A minibinder for the All2439 protein

A proline sits at the start of a helix on the All2439 protein from Nostocaceae, its ring offering a small nonpolar knob to any partner. A polar loop leads into it, and aromatic, aliphatic and charged side chains lie nearby. This was the site addressed by a 71-residue minibinder. All the structures and binding effects described here were computed, and none was measured.

Target sequence: MISVCIYLFFNYNMIGKLNHNVNVSQEYEKLAREDEKVGLLLQEQGEHRHSIYFLIQAMEKYVRAKIFTFVDAKNPYFRKRERTHSIEDALDFLIEVISGNTVIREQVKNQLREYVVGEIKFNWLHNNLRYPFYSERYNSYSSFEITSHDNDVIAQKLKALKAFLADIDRFR

Starting binder sequence: MSEEELRKAFLKKLKEKLREKGYSVPNPSDDQLDSAYDEAVKEFAKENGVSEKEVQIASLKGFPSELLKDQ

This is the structural model for those sequences.
């Protein structure tokens, strides 16, 4: 009797169907497009906080889709590096894999900062959109208020990121 | 040494390390591959006067799929 395999086979309350041996890059891109579509629909409906949440997820997935075009998923260094779900960590890793040349990596990093991410702390924003959080400075709980302008900013950053990723091979 | 030359030389070193440790070259377990990889990176970097990070980055493309093909 194979107890671990039996658990996997008899989990018939599972939602959805598992597909195996997927093309990881294509799957990330597909899921990114799904998140983007939902985020843009939510923006049209005035649901700005939820829109931003989905748009940031789409950004991370687009970055990871690009990374998987450059690397073998079974590489030991890659597997250790890919254990976080931070867009900033994904962007840092993308910069690492573009070139072994420090000058080129710095060029890419500066262009991402200037044209794409700016000064936004995406991981902090993403983590703190979902829940009120305690602020020791104010000795109270804080929560984000998200406006249509904030939503427009994030949507524009996603557009800029997609354009940057489409042309990133120029640095290789 | 170009990045591709570095990658090919490192992959040769990694295969040698796997054999030295008694592991399967085409089909090591993840733990076996991780162990051999870490040792090979350290030794190769020292032997060739390159940084371990430079070796790691060069190894990202085509690995371990290239190990399987080169058997």
């Amino acid at each position: 009797m194979i107890s671990v395999c039996i658990y996997l086979f008899f989990n018939y309350n599972m939602i959805g169907k598992l597909n195996h041996n997927v093309n990881v890059s294509q799957e990330y891109e597909k899921l990114a497009r799904e998140d983007e579509k939902v985020g843009l629909l939510l923006q049209e409906q005035g649901e700005h906080r939820h829109s931003i949440y989905f748009l940031i997820q789409a950004m991370e997935k687009y970055v990871r889709a690009k990374i998987f075009t450059f690397v073998d998923a079974k590489n030991p260094y890659f597997r250790k590096r890919e254990r976080t779900h931070s867009i900033e960590d994904a962007l840092d890793f993308l910069i690492e894999v573009i070139s072994g040349n420090t000058v080129i990596r710095e060029q890419v990093k500066n262009q991402l900062r200037e044209y794409v991410v700016g000064e936004i702390k995406f991981n902090w924003l993403h983590n703190n959109l979902r829940y009120p959080f305690y602020s020791e400075r104010y000795n109270s709980y804080s929560s984000f208020e998200i406006t249509s302008h904030d939503n427009d900013v994030i949507a524009q950053k996603l557009k800029a990121l997609k354009a940057f990723l489409a042309d990133i091979d120029r640095f290789r | 040494m170009s990045e591709e030359e570095l990658r090919k030389a490192f992959l040769k070193k990694l295969k040698e390390k796997l054999r030295e440790k008694g592991y399967s070259v085409p089909n090591p377990s993840d733990d076996q591959l991780d162990s051999a990889y870490d040792e090979a990176v350290k030794e190769f970097a020292k032997e060739n006067g390159v940084s371990e990070k430079e070796v790691q980055i060069a190894s990202l493309k085509g690995f371990p799929s290239e190990l399987l093909k080169d058997q």

In the starting model, the binder's Leu33, Tyr37 and Phe63 gathered around that proline, Pro76. Binder Leu60 lay against the target's Val71, Asn75, Phe78, Phe93 and Val97, while binder Asp34 and Asp38 formed salt bridges with target Arg79 and Lys80. Throughout, residues cited with numbers of 70 or higher belong to the target, and the rest to the binder. Each trial mutated the best design so far, called the reference, and was judged against it.

In trial 1, glycine in place of both Glu3 and Asp38, with leucine in place of Gly62, was predicted to impair binding severely. Asp38 had paired with Lys80, while the other two had only grazed the target. The variant could not be placed reliably, so its contacts were unknown. Glycine tends to loosen helices, and leucine may have crowded the binder loop beside Asp72.

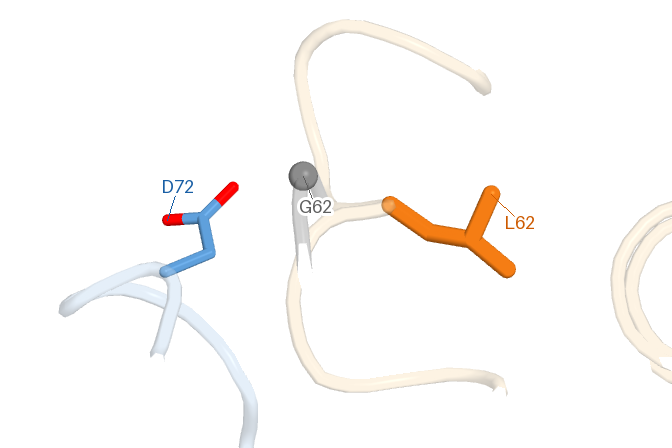
Leucine in place of Gly62 near target Asp72, with the old residue gray, the new one orange and the target blue. These views use one predicted model apiece and draw its polar contacts as dashes; the discussion ignores those that don't recur across predictions.

Trial 2 put serine in place of Asp38 and phenylalanine in place of Leu60, and was computed to be highly unfavorable. No dependable bound arrangement emerged. Serine removed the charge facing Lys80, and a rigid ring may have been too large for the hydrophobic patch that leucine had occupied.

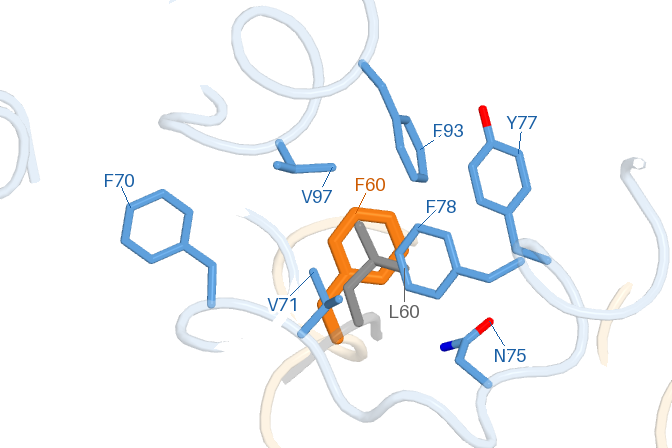
Phenylalanine in place of Leu60, among target residues including Val71, Phe78, Phe93 and Val97.

Glutamate in place of Asp34 and leucine in place of Pro64, in trial 3, were predicted to diminish binding greatly. The aspartate had bridged to Arg79, and the proline had rested on Asp72 and Lys74. The new complex was too uncertain to show which mutation mattered.

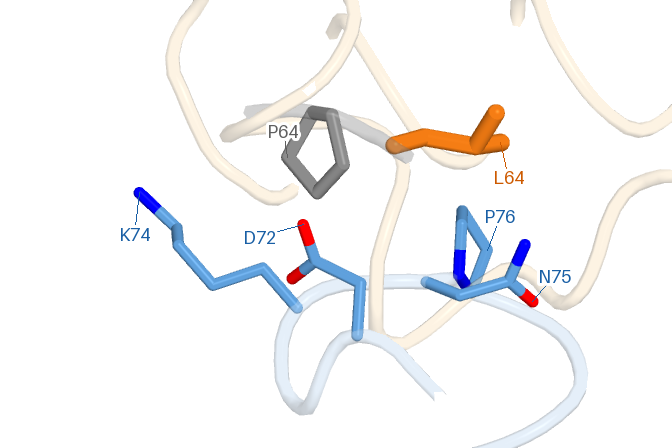
Leucine in place of Pro64, laid onto the reference pose beside target Asp72, Lys74, Asn75 and Pro76.

Trial 4 combined phenylalanine in place of Asp38, isoleucine in place of Gln56 and valine in place of Leu60, and was predicted to improve binding. Phe38 traded the Lys80 salt bridge for contact with Pro76, and Ile56 met Tyr77 as glutamine had. Val60 gave up Phe93 and Val97, but reached Tyr77 and kept the backbone hydrogen bond with Asp72. Elsewhere, Tyr37 left Tyr77 and gained a hydrogen bond to Asn75, Glu3 paired with Arg105, and Lys61 no longer sat near the like-charged Arg172. More nonpolar surface around Pro76 and Tyr77 plausibly helped, though no single mutation could be credited. All three were carried forward.

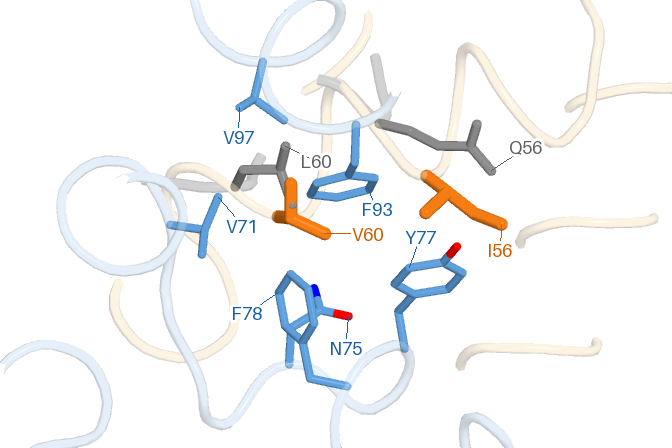
Valine in place of Leu60 and isoleucine in place of Gln56, with target Val71, Asn75, Tyr77, Phe78, Phe93 and Val97.

In trial 5, alanine in place of Asp30 and tyrosine in place of Gly62 were computed to be strongly unfavorable. Asp30 had leaned on Arg79, which alanine scarcely reached. Tyrosine, for all its size, only brushed Asp72, and the Glu3 salt bridge disappeared. These modest changes did not fully explain so large a setback.

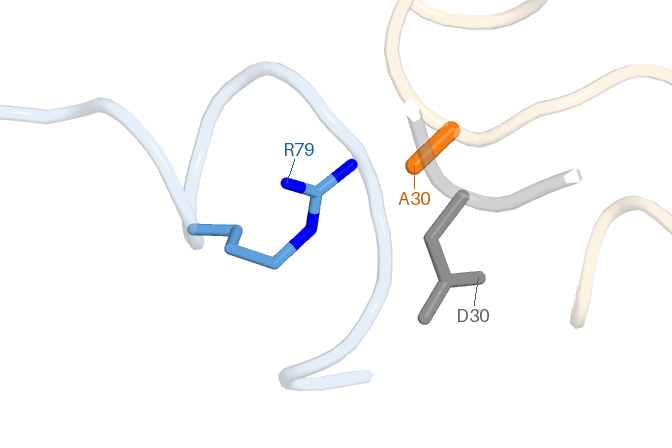
Alanine in place of Asp30, beside target Arg79.

Arginine in place of both Ile57 and Pro64, in trial 6, was predicted to impair binding. Ile57 had covered Phe93, Glu96 and Val97. Arg57 formed a salt bridge with Glu96, but lost both hydrophobic partners and brought its charge close to Arg105. Arg64 exchanged proline's packing along the target loop for a backbone hydrogen bond to Asp72. The Glu3 salt bridge and the hydrogen bond from Ser59 to Asn75 also went. The new polar links apparently did not repay these losses.

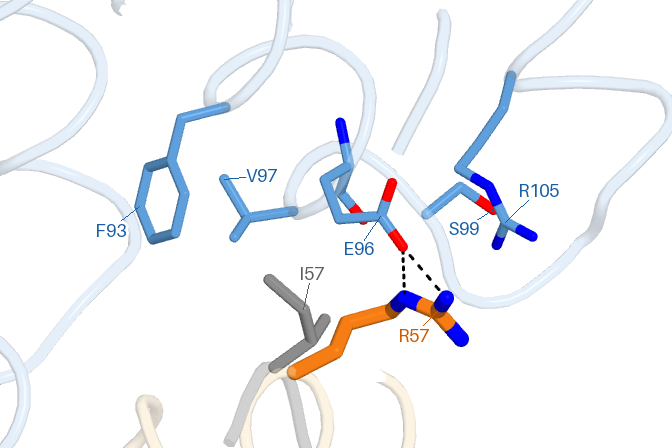
Arginine in place of Ile57, with target Phe93, Glu96, Val97 and Arg105.

Trial 7 placed alanine in place of Leu33 and glutamate in place of Asp34, and the pair was predicted to diminish binding. Ala33 still touched Pro76, but Glu34 left Pro76 and Arg79 to pair with Arg81. Phe38 also lost Pro76, Glu3 lost its salt bridge, and Tyr37 regained Tyr77 while losing its hydrogen bond to Asn75. A looser enclosure of the target's proline was a plausible cause.

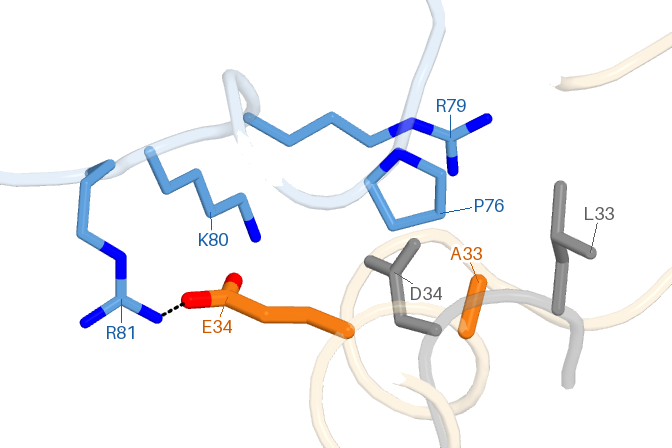
Glutamate in place of Asp34 and alanine in place of Leu33, with target Pro76, Arg79, Lys80 and Arg81.

In trial 8, glutamate in place of Asp34 and methionine in place of Pro64 were predicted to boost binding. This time Glu34 stayed against Pro76, though without the Arg79 salt bridge. Met64 lay against Lys74 and made a backbone hydrogen bond to Asp72, which proline, lacking an amide hydrogen, cannot donate. Phe63 gained contact with Asp72, while Glu3 lost its bridge. Because Arg64 had made the same hydrogen bond, and Glu34 had appeared in two unfavorable variants, the benefit probably depended on the particular side chains and their surroundings. Both mutations entered the reference.

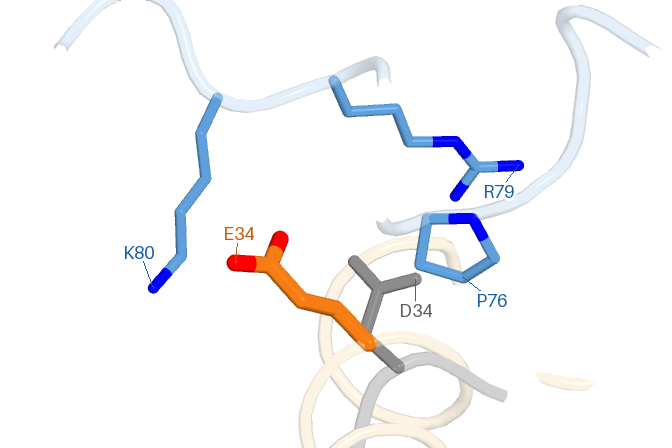
Glutamate in place of Asp34, with target Pro76, Arg79 and Lys80.

Phenylalanine in place of Leu33 and proline in place of Lys61 made trial 9, which was computed to be very unfavorable. Leu33 had touched Pro76, and Lys61 had lain against Val97 and hydrogen-bonded to its backbone. The variant had no trustworthy placement. Proline could not supply lysine's hydrogen bond and may have distorted the loop, while phenylalanine may have crowded Pro76.

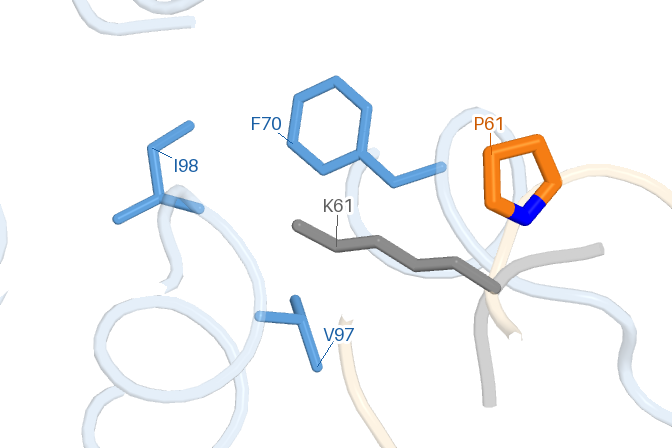
Proline in place of Lys61, with target Phe70, Val97 and Ile98.

Trial 10 introduced glutamate in place of Lys61, alanine in place of Gly62 and valine in place of Phe63, and was predicted to impair binding sharply. The original stretch had spanned Val97, Asp72, Asn75 and Pro76, but its new contacts could not be established. Losing both lysine's hydrogen bond donor and phenylalanine's broad ring may have been responsible.

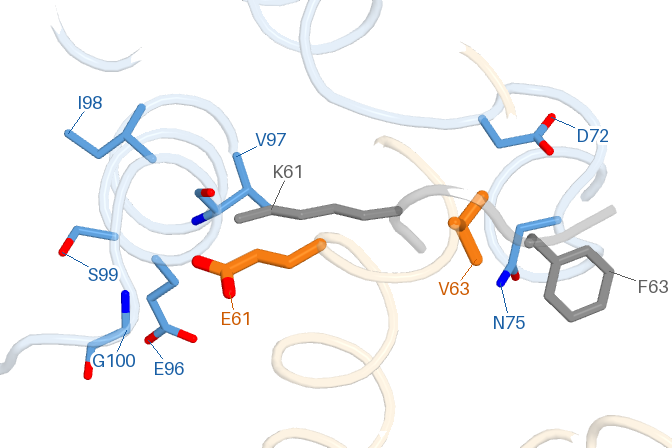
Valine in place of Phe63 and glutamate in place of Lys61, overlaid on the reference pose near target Asp72, Asn75, Glu96 and Val97.

In trial 11, methionine in place of Glu34 and isoleucine in place of Tyr37 were predicted to diminish binding drastically. Glu34 had touched Pro76, while Tyr37 had stretched across Asn75, Pro76 and Tyr77 and hydrogen-bonded to the asparagine. No credible complex resulted. Isoleucine has neither a flat ring nor a hydroxyl, so it was probably a poor substitute.

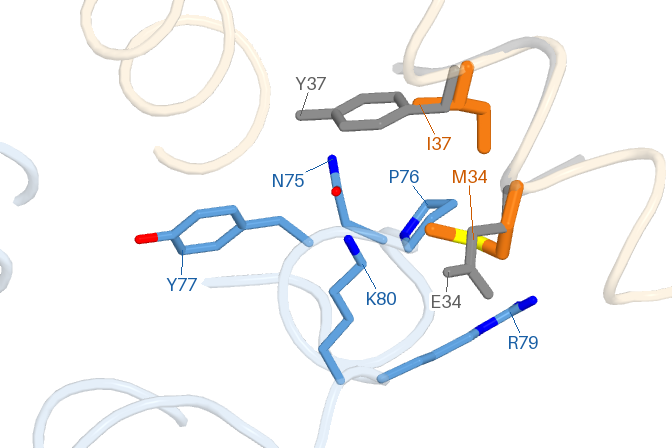
Isoleucine in place of Tyr37 and methionine in place of Glu34, overlaid on the reference pose with target Asn75, Pro76, Tyr77, Arg79 and Lys80.

Glutamate in place of Phe38 and leucine in place of Val60, in trial 12, were predicted to leave binding about the same. Glu38 kept none of phenylalanine's contacts with Pro76, Tyr77 and Lys80, whereas leucine added Tyr77 and Phe93. Lys53 lost its packing against Glu96, as did Ile57 and Lys61 against Val97. Gains and losses may have cancelled, and the reference was kept.

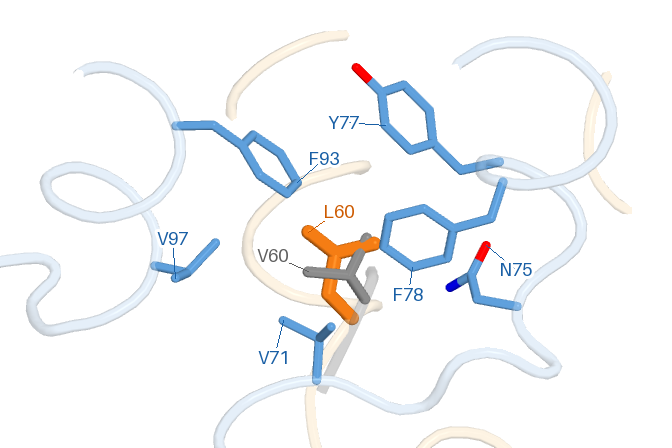
Leucine in place of Val60, with target Val71, Asn75, Tyr77, Phe78, Phe93 and Val97.

Trial 13 put histidine in place of Lys13 and serine in place of Glu20, and was computed to be favorable. Both positions lay in the binder's first helix and had no lasting contact with the target before or after. The only interface change was that Val60 lost touch with Asn75, so the contacts did not explain the gain. Both mutations were carried forward.

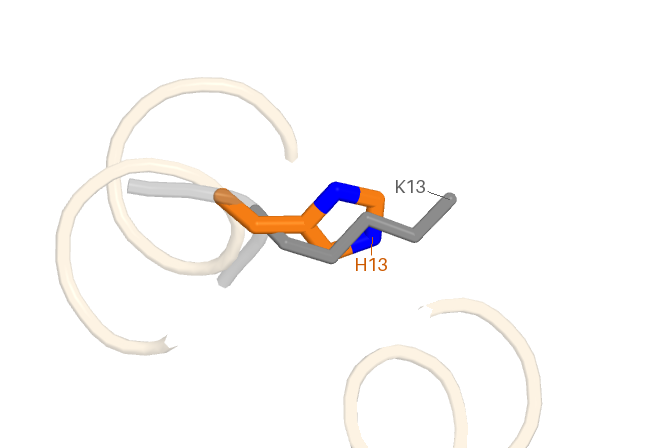
Histidine in place of Lys13, with no target residue close enough to be drawn.

In trial 14, leucine in place of Tyr37 and glutamate in place of Lys53 were predicted to impair binding greatly. The binder's position became uncertain. Leucine could not reproduce tyrosine's hydrogen bond to Asn75, and since Lys53 had rested against Glu96, a glutamate there may have been repelled.

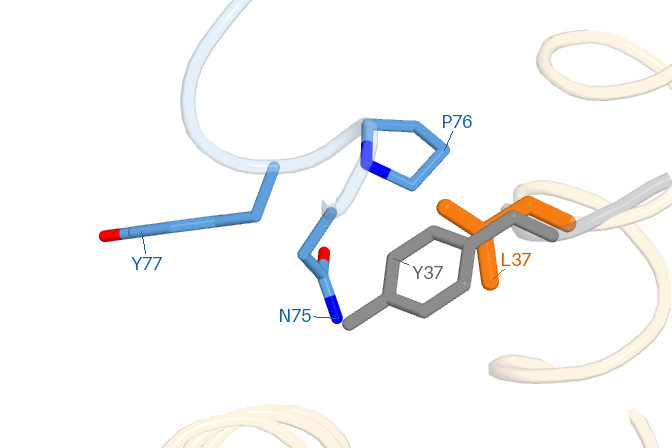
Leucine in place of Tyr37, laid onto the reference pose with target Asn75, Pro76 and Tyr77.

Alanine in place of Glu34 and leucine in place of Phe63, in trial 15, were computed to be highly unfavorable. Ala34 only skimmed Pro76 and Arg79. Where Phe63 had pressed against Asp72, Asn75 and Pro76, leucine made only glancing contact with the first two. Met64 gained some packing on Asp72, but both smaller side chains had drawn back from the proline, which likely outweighed it.

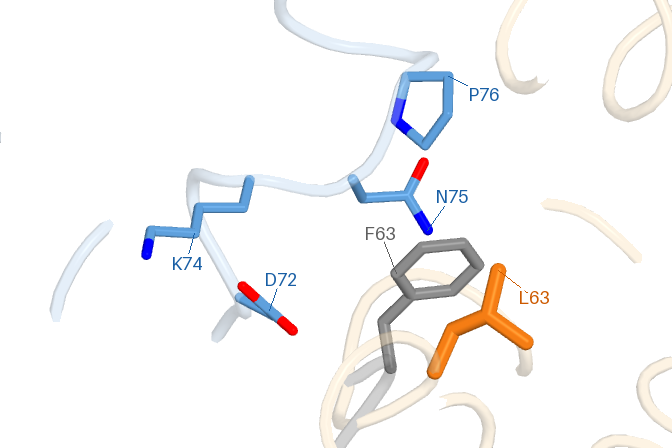
Leucine in place of Phe63, with target Asp72, Lys74, Asn75 and Pro76.

Trial 16 combined glutamine in place of Glu34, leucine in place of Phe38 and histidine in place of Lys61, and was predicted to diminish binding severely. The first two positions had covered Pro76, with Phe38 also reaching Tyr77. Histidine may have been too short for lysine's bond to the Val97 backbone, but without a reliable model of the complex the cause remained open.

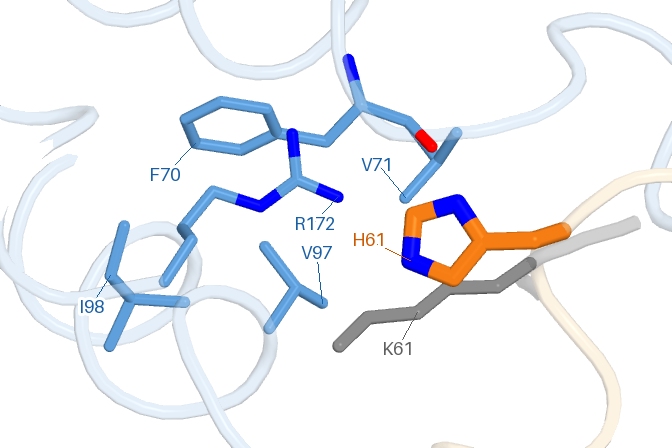
Histidine in place of Lys61, with target Phe70, Val71, Val97, Ile98 and Arg172.

In trial 17, aspartate in place of Glu3 and arginine in place of Lys53 were computed to be roughly neutral. Asp3 turned a faint contact with Arg105 into a salt bridge, and Arg53 formed another with Glu96, where lysine had simply packed. Surface ion pairs compete with water and often yield little, which may have applied here. Neither mutation was kept.

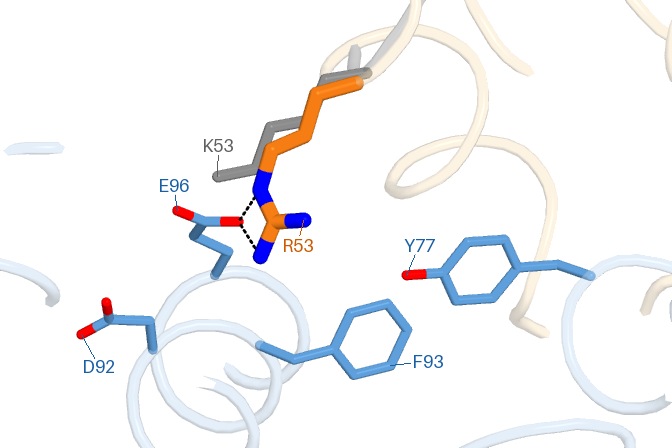
Arginine in place of Lys53, with target Tyr77, Asp92, Phe93 and Glu96.

Glycine in place of Phe38 and lysine in place of Ile57, in trial 18, were predicted to impair binding heavily. No convincing bound position was found. Glycine removed the ring that had covered Pro76 and Tyr77, and lysine put a charge where isoleucine had met Phe93 and Val97. Either could have done the damage.

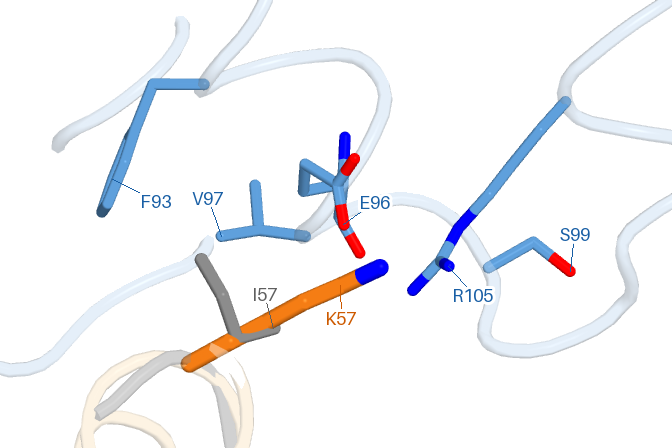
Lysine in place of Ile57, overlaid on the reference pose with target Phe93, Glu96, Val97 and Arg105.

The best design overall was the one from trial 13, carrying His13, Ser20, Glu34, Phe38, Ile56, Val60 and Met64. Together these mutations were predicted to improve binding greatly over the start, and the interface was modelled with confidence.

Final binder sequence: MSEEELRKAFLKHLKEKLRSKGYSVPNPSDDQLESAYFEAVKEFAKENGVSEKEVIIASVKGFMSELLKDQ

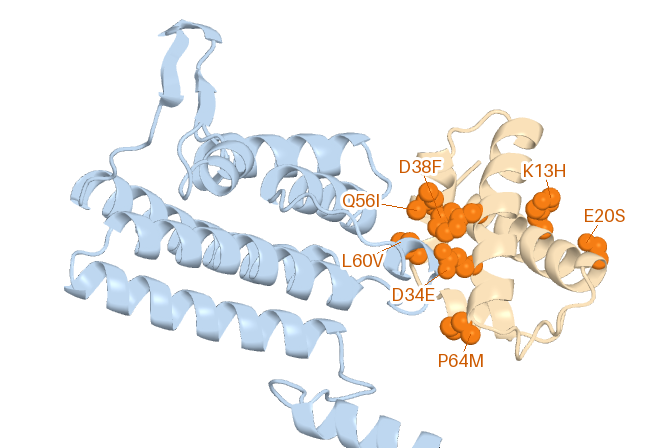
The final complex, with the target pale blue, the binder pale orange and the side chains that differ from the start as orange spheres.

The predictions favored a binder that enclosed the target's Pro76 with substantial side chains: Leu33, Glu34, Tyr37, Phe38 and Phe63, with Ile56 against neighboring Tyr77. Tyrosine at 37 offered both a ring and a hydrogen bond to Asn75, while position 38 tolerated glutamate when leucine accompanied it at 60. The hydrophobic patch of Val71, Phe78, Phe93 and Val97 suited isoleucine at 57 and valine or leucine at 60. Hydrogen bonds completed the fit, from Ser59 to Asn75, from the backbones of Val60 and Met64 to Asp72, from Lys61 to Val97, and from Asp30 to Arg79.

The predictions disfavored variants with an aliphatic residue at 37 or 63, a positive charge at 57, a ring at 60, glycine or serine at 38, or a replacement for Lys61 or Gly62, although each of these came with other mutations. Extra salt bridges brought no clear predicted gain. What the models favored for this target was close nonpolar packing around its proline and hydrophobic patch, with hydrogen bonds along the adjoining loop.